The target is an acetyltransferase from Intestinibaculum porci, possibly a single domain of the full protein, and the binder is a 76-residue minibinder. All structures and outcomes here are predictions from a model, and none has been checked by experiment.

Target sequence: MSVRRVFQDPAGFAGVGDVRIETMVRHYDITLDQEFDDQDGLETRYILLLDDTLPVATCRLHLENEAKIERVSVLPAYQHQGLGSKLLQEAEAWLKELGYYHIVITSRDEAVGFYEKNGYKRMDKAPLDAGLFVCIYVEKELGE

Starting design: QKFTKEDLKELLEFFKKFYNKYGDNGKKKYLKYFFKFAKPWLKVFLEQYGIDVDIDDLDDEELLRYIEKLVEEFEQ

The predicted pose of the binder on its target:
């Protein structure tokens, strides 16, 4: 399993899109405009995991006012193999290198347990109704 | 940002995978979306190599064919 840090990387971004299309657009039957928003692009950072040359897992890093990990996606055939935790580890390492030590995630309700197992804690904050999904805020402080 | 000939080849290989995986309908639908984000990089690439072609006028299939042509020319 190889790791690619995607930033101003058109080929890497295409691989990110491939995973998100397969997981969200095709599997959950949501539209391209619902899945990809105005924060997607070459100026946005992503972690991409590849099995040889095959994109299999990705997440999006958001760096405006606070560090966020978003759009955690793993191909169905590769789920339950620790790749979600691998994505978080790689994203957290890169964010720490960039000077960010506090990470917030807006988690789907059914995924909160996954983030808790990876050291995230629920915030005392009302859930976010994002239309398609209700999201729970979780957070983590990275150590030195 | 330096955009190398190998980066262009890698981009082409990913787009070919989209085409083979999703067929003609998927190609038009998904590649159009990703070319919107890839064009700024391709413009930098063309400028770096002194190529004066306005890719904004190309549709997605024309752009894919143009990229294929460039990769072939660079492999000589």
């Amino acid at each position: 399993m190889s790791v690619r840090r995607v930033f101003q990387d058109p080929a890497g971004f295409a691989g990110v899109g491939d995973v998100r299309i397969e997981t969200m657009v095709r599997h959950y039957d949501i539209t391209l405009d619902q899945e990809f928003d105005d924060q997607d692009g070459l100026e946005t950072r992503y972690i991409l995991l590849l099995d040889d040359t095959l994109p299999v897992a990705t997440c999006r890093l958001h760096l405006e006012n606070e560090a966020k990990i978003e759009r955690v996606s793993v191909l169905p055939a590769y789920q339950h193999q620790g790749l979600g935790s691998k994505l978080l580890q790689e994203a957290e390492a890169w964010l720490k290198e960039l000077g960010y030590y506090h990470i917030v995630i807006t988690s789907r309700d059914e995924a909160v347990g996954f983030y808790e197992k990876n050291g995230y804690k629920r915030m005392d904050k009302a859930p976010l109704d994002a239309g398609l999904f209700v999201c729970i805020y979780v957070e983590k402080e990275l150590g030195e | 940002q330096k955009f190398t000939k190998e980066d262009l080849k890698e981009l082409l290989e990913f787009f070919k995978k989209f085409y083979n995986k999703y067929g003609d309908n998927g190609k038009k639908k998904y590649l159009k979306y990703f070319f919107k984000f890839a064009k700024p990089w391709l413009k930098v690439f063309l400028e770096q190599y002194g190529i004066d072609v306005d890719i904004d006028d190309l549709d997605d299939e024309e752009l894919l064919r143009y990229i294929e042509k460039l990769v072939e020319e660079f492999e000589q």

The binder lays two helices against a target helix and its neighbouring loops. On the first, L11, F14 and F18 cover the small target residues P10, A11, A14 and G15. Binder E10 forms a salt bridge with target R4, while K21 and Y22 meet the target's acidic D18 and E22. On the second helix, binder Y30, Y33, F34, F37 and W41 line a largely nonpolar stretch that includes target F13, I21, L32, F36 and L42.

Mutations are always in the binder. Each trial is made on the template, the best design so far, and compared with it.

## Trial 1: D7E+W41H

D7, in the first helix, has no lasting contact with the target. W41, in the second, rests against target P10 and L42. The double mutant is a poorer predicted binder, and the model cannot place it with confidence. Histidine is smaller and more polar than tryptophan and may cover this nonpolar patch less well, though the two mutations cannot be separated.

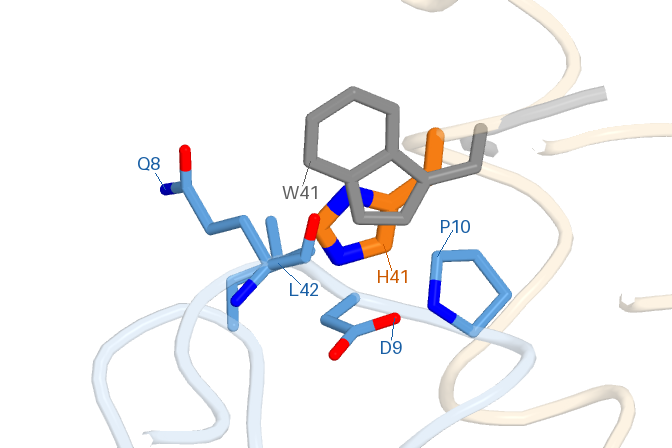
W41H near target P10 and L42, with the old side chain gray, the new one orange and target residues blue. The close-ups each come from a single predicted structure, whose polar contacts are dashed; a bond that most other predictions lack is treated as absent in the text.

## Trial 2: N25E+W41H

W41H again replaces the ring lying on target P10 and L42, this time with a mutation at N25, a loop residue that makes no steady contact. Computed binding goes down, and no reliable pose emerges. The histidine shared with trial 1 is a suspect, but both trials also introduce a glutamate.

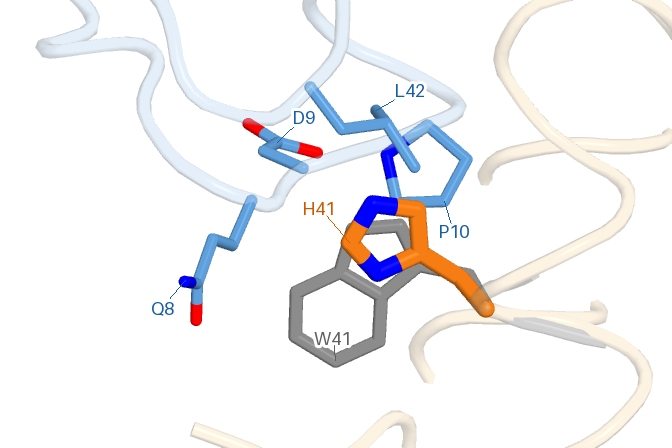
W41H laid onto the template's pose, beside target P10 and L42.

## Trial 3: W41Y

Here the tryptophan on target P10 and L42 alone is changed, to tyrosine. By the model, the variant is less likely to bind, and its placement is uncertain. Aromatic character is evidently not enough in this template; the broad double ring of tryptophan probably spans the patch better.

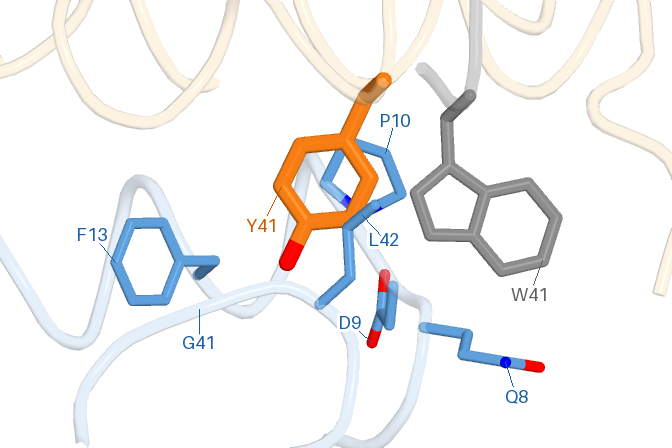
W41Y with target P10, F13, G41 and L42.

## Trial 4: E10I

E10, in the first helix, pairs with target R4 and touches A11. With isoleucine there, computed binding is about the same, and the template stays. I10 keeps the A11 contact but cannot form the salt bridge. The pose shifts: binder K21 and Y22 lose their bonds to target D18, K17 pairs with it instead, and F3 reaches target P10. These gains may offset the losses.

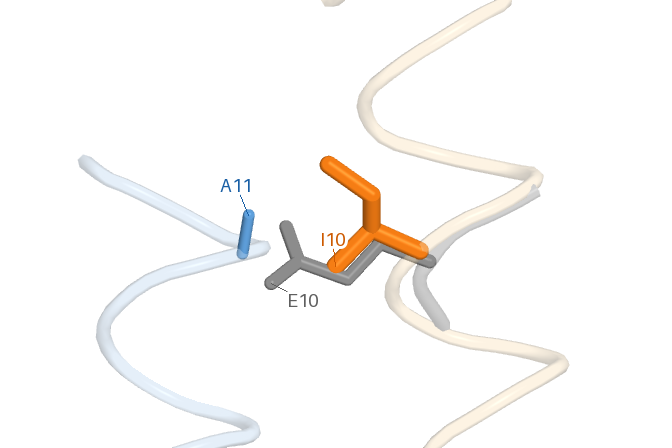
E10I beside target A11, with the old binder laid onto the new pose.

## Trial 5: L11F+Y33F+W41H

L11 lies against target P10 and A11, Y33 touches target F36 and hydrogen-bonds to its backbone, and W41 covers target P10 and L42. The variant is about as likely to bind as the template, by the model, and is not kept. F11 touches P10, F33 only grazes target L32, and H41 holds on to L42. Histidine at 41 is therefore tolerable in some settings, perhaps because binder F11 and F3 now cover P10.

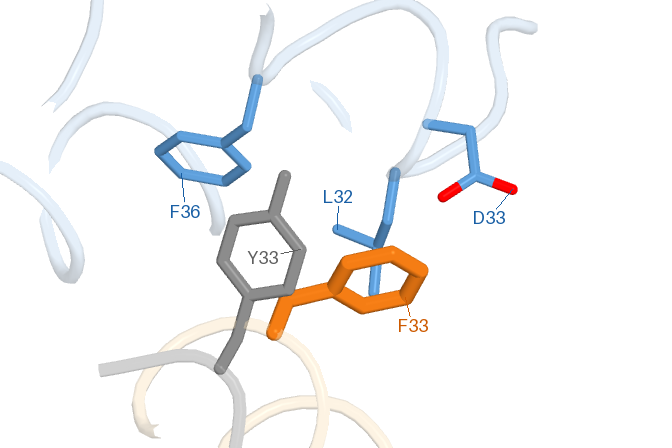
Y33F among target L32, D33 and F36.

## Trial 6: F3L+F14M+K21M

F3, in the opening loop, brushes target P10. F14 sits on target A11, A14, G15 and P55, and K21 forms salt bridges with target D18 and E22. Computed binding falls, and the model finds no dependable pose. Methionine cannot pair with those acids, which is a plausible cost, but any of the three mutations could contribute.

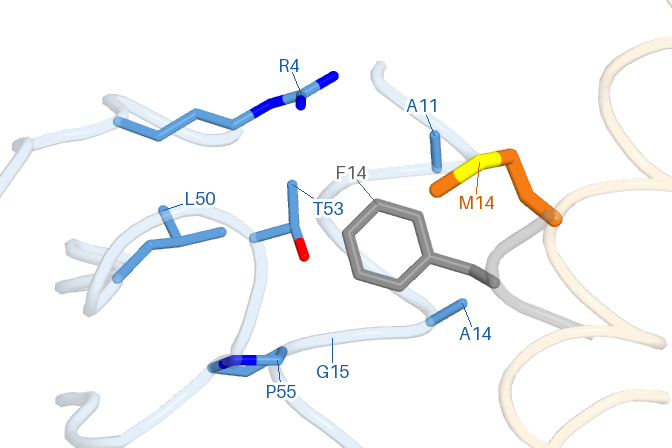
F14M near target A11, A14, G15 and P55.

## Trial 7: L11F+F34I

L11 contacts target P10 and A11, while F34, in the second helix, lies against target F13, G17, I21 and F36. This pair gives a better predicted binder and becomes the template. F11 keeps the leucine's partners, I34 only skims target G17, and binder F18 gains target P55. The contacts do not readily explain the improvement. A smaller residue at 34 may let the helices settle differently, but neither mutation is tested alone.

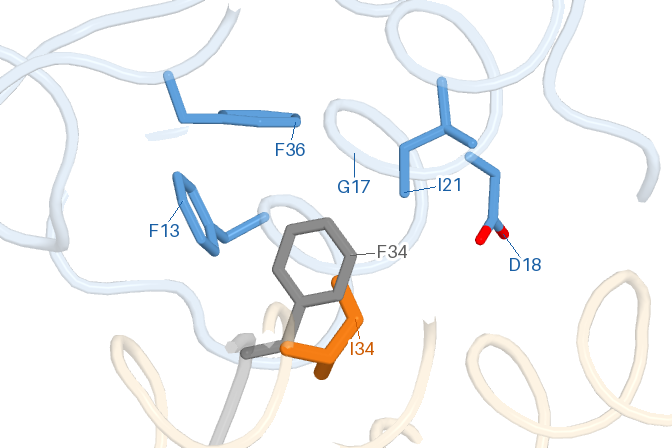
F34I facing target F13, G17, I21 and F36.

## Trial 8: F11L+F14L+Y33A

In the new template, F11 covers target P10 and A11, and F14 reaches target A11, L50 and P55. Y33 touches target L32 and F36 and hydrogen-bonds to the L32 backbone. Replacing these rings makes the design less likely to bind, by the model. L11 hardly reaches P10, L14 touches A11 and A14, and A33 retains nonpolar contacts without the hydrogen bond. Removing so much side-chain surface at once may loosen the fit.

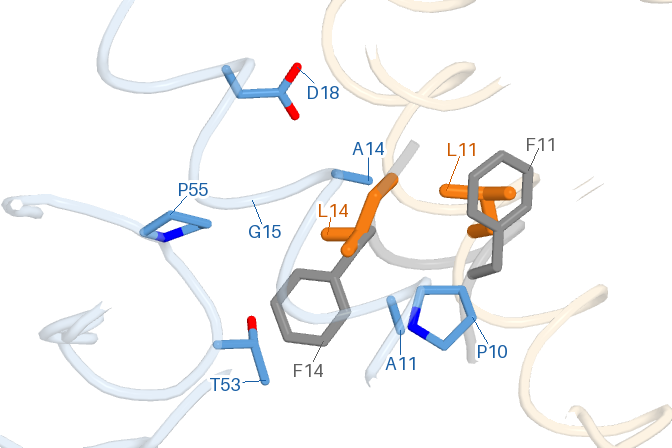
F14L and F11L over target P10, A11, A14 and P55.

## Trial 9: Y30W

Y30, early in the second helix, leans on target D18 and I21. Computed binding drops with tryptophan in its place. W30 touches only I21, which suggests that the larger ring fits less well against this part of the target helix.

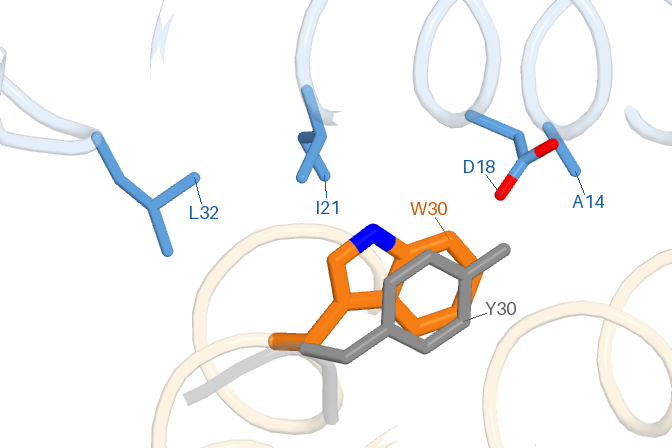
Y30W near target D18, I21 and L32.

## Trial 10: E10D+K17R

E10 pairs with target R4 and touches A11, though it also lies close to the like-charged target D9. K17, further along the first helix, hydrogen-bonds to target T53. Although both mutations preserve charge, the result is a poorer predicted binder. D10 keeps the salt bridge but loses A11, R17 bonds to the T53 backbone, and binder F18 leaves target P55. The lost packing may matter, but the cause is not isolated.

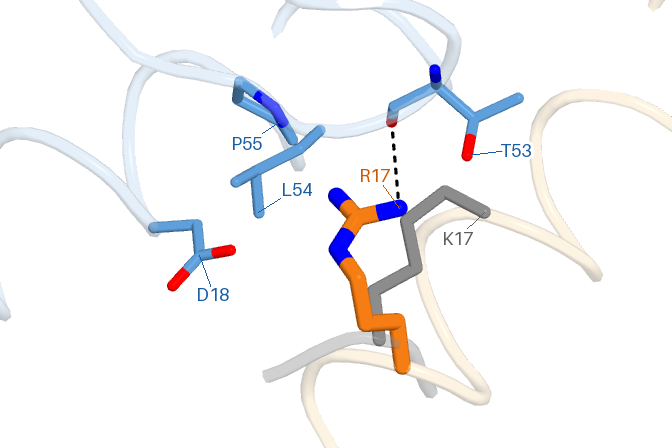
K17R beside target D18, T53 and P55.

## Trial 11: Y30F

This mutation removes the hydroxyl from the ring that lies on target D18 and I21. Computed binding is essentially unchanged, so the template keeps Y30. F30 touches the same residues. Taken with trial 9, this suggests that a single ring suits the position and that the hydroxyl adds little.

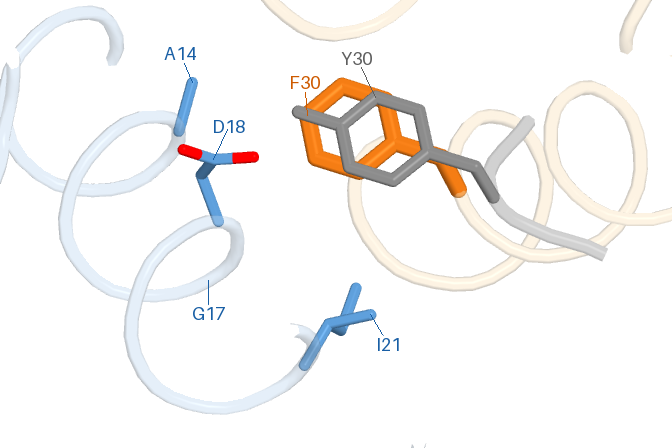
Y30F against target D18 and I21.

## Trial 12: K2R+F14L+F18N

K2, in the opening loop, has no stable target contact. F14 touches target A11, L50 and P55, and F18 touches target D18 and P55. The model rates the variant less likely to bind. R2 still finds no partner, L14 keeps only A11, and N18 keeps only D18. Losing both rings from P55 and putting a polar amide in a packing position may be responsible.

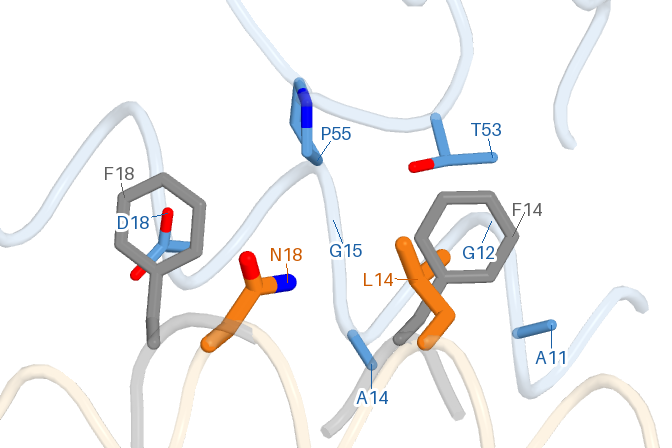
F18N and F14L near target A11, D18 and P55.

## Trial 13: F11Y+F15Y+F37L

In the first helix, F11 sits on target P10 and A11, and F15 just reaches target A14. In the second, F37 contacts target F13, F36 and D40. Computed binding rises sharply, and all three mutations enter the template.

Y11 keeps the same partners, and Y15 makes no steady contact. L37 stays on F13 but now meets target G41 and L42, while binder Y30 gains target L32 and I34 gains target A14. Leucine may nestle better against the target loop and help seat the second helix, although the credit belongs to the set.

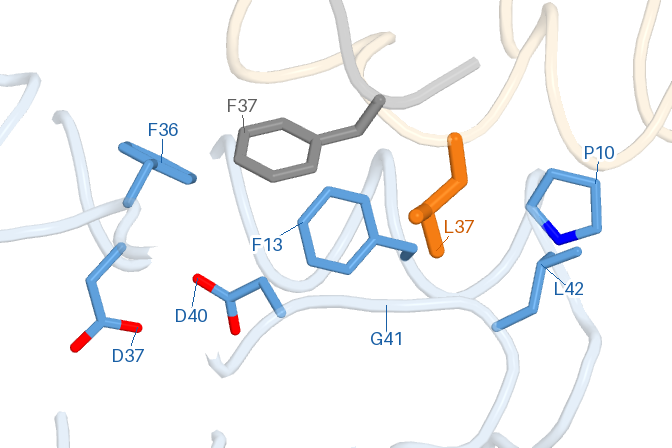
F37L among target F13, F36, D40, G41 and L42.

## Trial 14: E10M+F14G+W41A

E10 bridges to target R4, both E10 and F14 touch target A11, and W41 covers target P10 and L42. The variant is a much poorer predicted binder, with no trustworthy pose. The mutations remove a charge pair and strip nonpolar surface from both helices. Glycine may also destabilize the first helix.

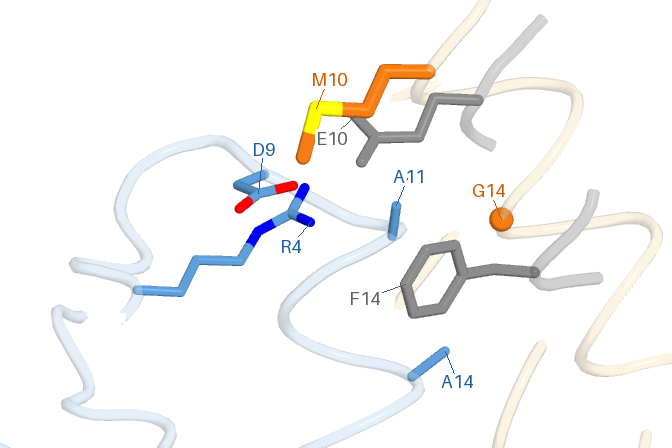
E10M and F14G laid onto the template's pose, near target R4, D9 and A11.

## Trial 15: F14Q+Y22A

F14 rests on target A11, and Y22, at the end of the first helix, hydrogen-bonds to target D18. By the model, this design is far less likely to bind. The pose shifts, Q14 makes only glancing contacts, and A22 has no steady partner. Binder K21 also loses its salt bridges to target D18 and E22. A polar side chain over small nonpolar residues and the missing tyrosine could both contribute.

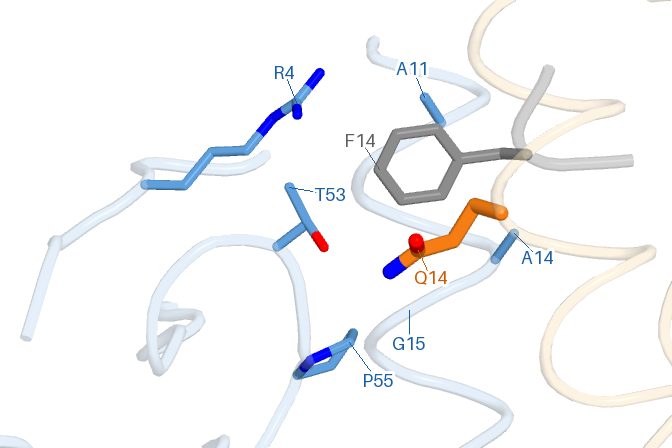
F14Q over target A11, A14, G15 and P55.

## Trial 16: F14V

Valine replaces the phenylalanine on target A11, with no other mutation. Computed binding goes up, and V14 is carried forward. It keeps the A11 contact, and binder I34 gains target D18. By this stage the ring touches little, so a compact nonpolar side chain may do the same job with less crowding. The earlier substitutions at 14 all came with other mutations, so their losses did not establish a need for a ring.

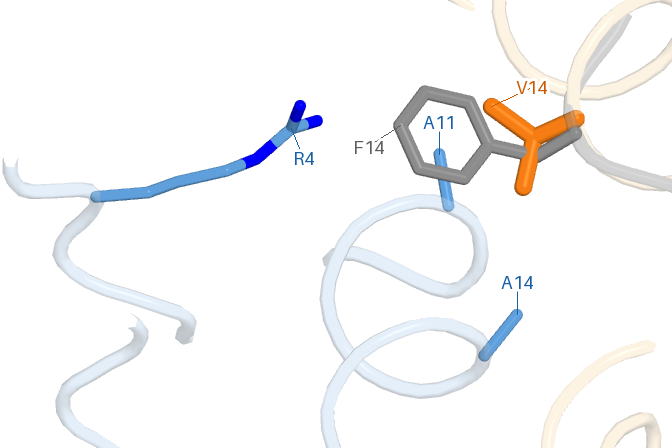
F14V near target R4, A11 and A14.

## Trial 17: Y22K

Y22 hydrogen-bonds to target D18 and lies against target I21. Lysine here makes a far poorer predicted binder. K22 does form salt bridges with target D18 and E22, but binder K21 loses its own to the same acids. The pose shifts and binder V14 leaves target A11. The new lysine seems merely to take over its neighbour's role, at the cost of the tyrosine's packing.

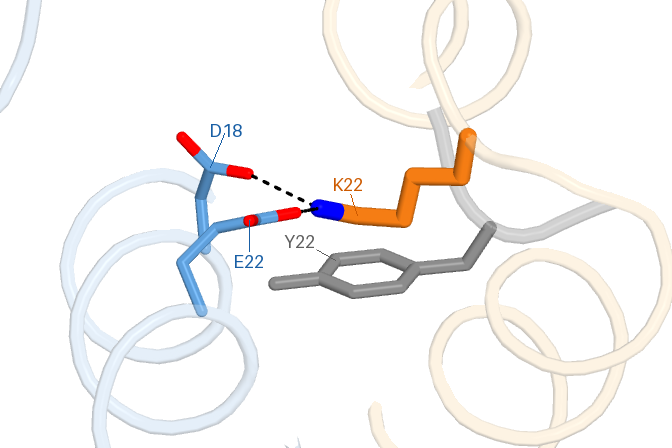
Y22K with target D18 and E22, the old binder laid onto the new pose.

## Trial 18: P40L

P40, in the second helix, touches target L42. With leucine, the design is less likely to bind, by the model. L40 still touches L42, binder Y22 and Y30 gain contacts, and Y33 loses its packing against target D33. These changes offer no clear explanation, though proline may shape the helix in a way that suits the site.

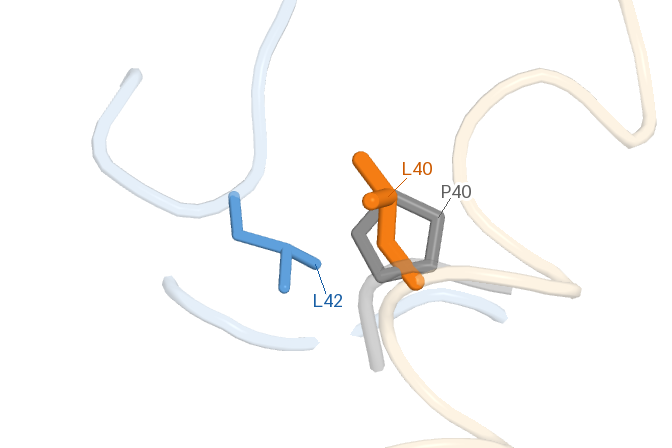
P40L beside target L42.

## The final design

The best design is the template from trial 16, which differs from the start by L11Y+F14V+F15Y+F34I+F37L. It is a far better predicted binder than the starting design, and the model is confident of its interface.

Final sequence: QKFTKEDLKEYLEVYKKFYNKYGDNGKKKYLKYIFKLAKPWLKVFLEQYGIDVDIDDLDDEELLRYIEKLVEEFEQ

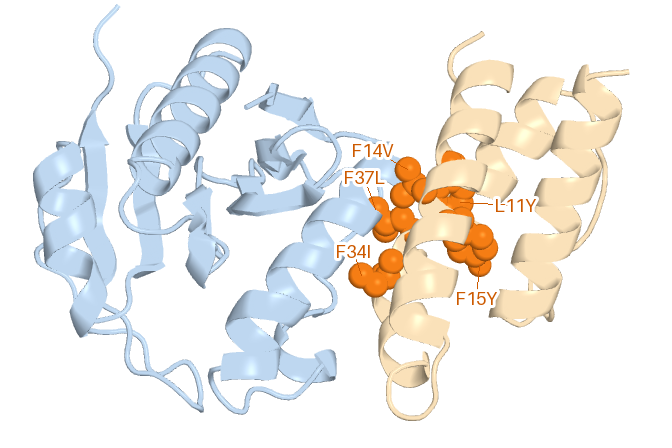
The final complex, with the target pale blue, the binder pale orange and side chains that differ from the start as orange spheres.

## What this target wants

The predictions favor nonpolar side chains sized to the target's surface. On the binder's first helix, that means tyrosine at 11 over target P10 and A11, compact valine at 14, and phenylalanine at 18 over target A14 and G15. On the second, they favor a single ring at 30 against target I21, with Y33 beside target L32 and F36. Isoleucine at 34 and leucine at 37 sit along the target helix and the adjoining loop, though each arrived with other mutations. Proline at 40 and tryptophan at 41 are the preferred cover for target L42, with W41 also reaching P10.

At the acidic patch of target D18 and E22, the model favors binder K21 for salt bridges and Y22 for a hydrogen bond and packing on I21. The pairing of binder E10 with target R4 appears more negotiable.

The predictions argue against a second lysine at 22, tryptophan at 30, leucine at 40 and tyrosine at 41. Combinations that put glycine or glutamine at 14, or remove several rings at once, also fare poorly. Neither a larger side chain nor an added salt bridge reliably improves computed binding here, and each has to be judged by what it does to the neighbouring contacts.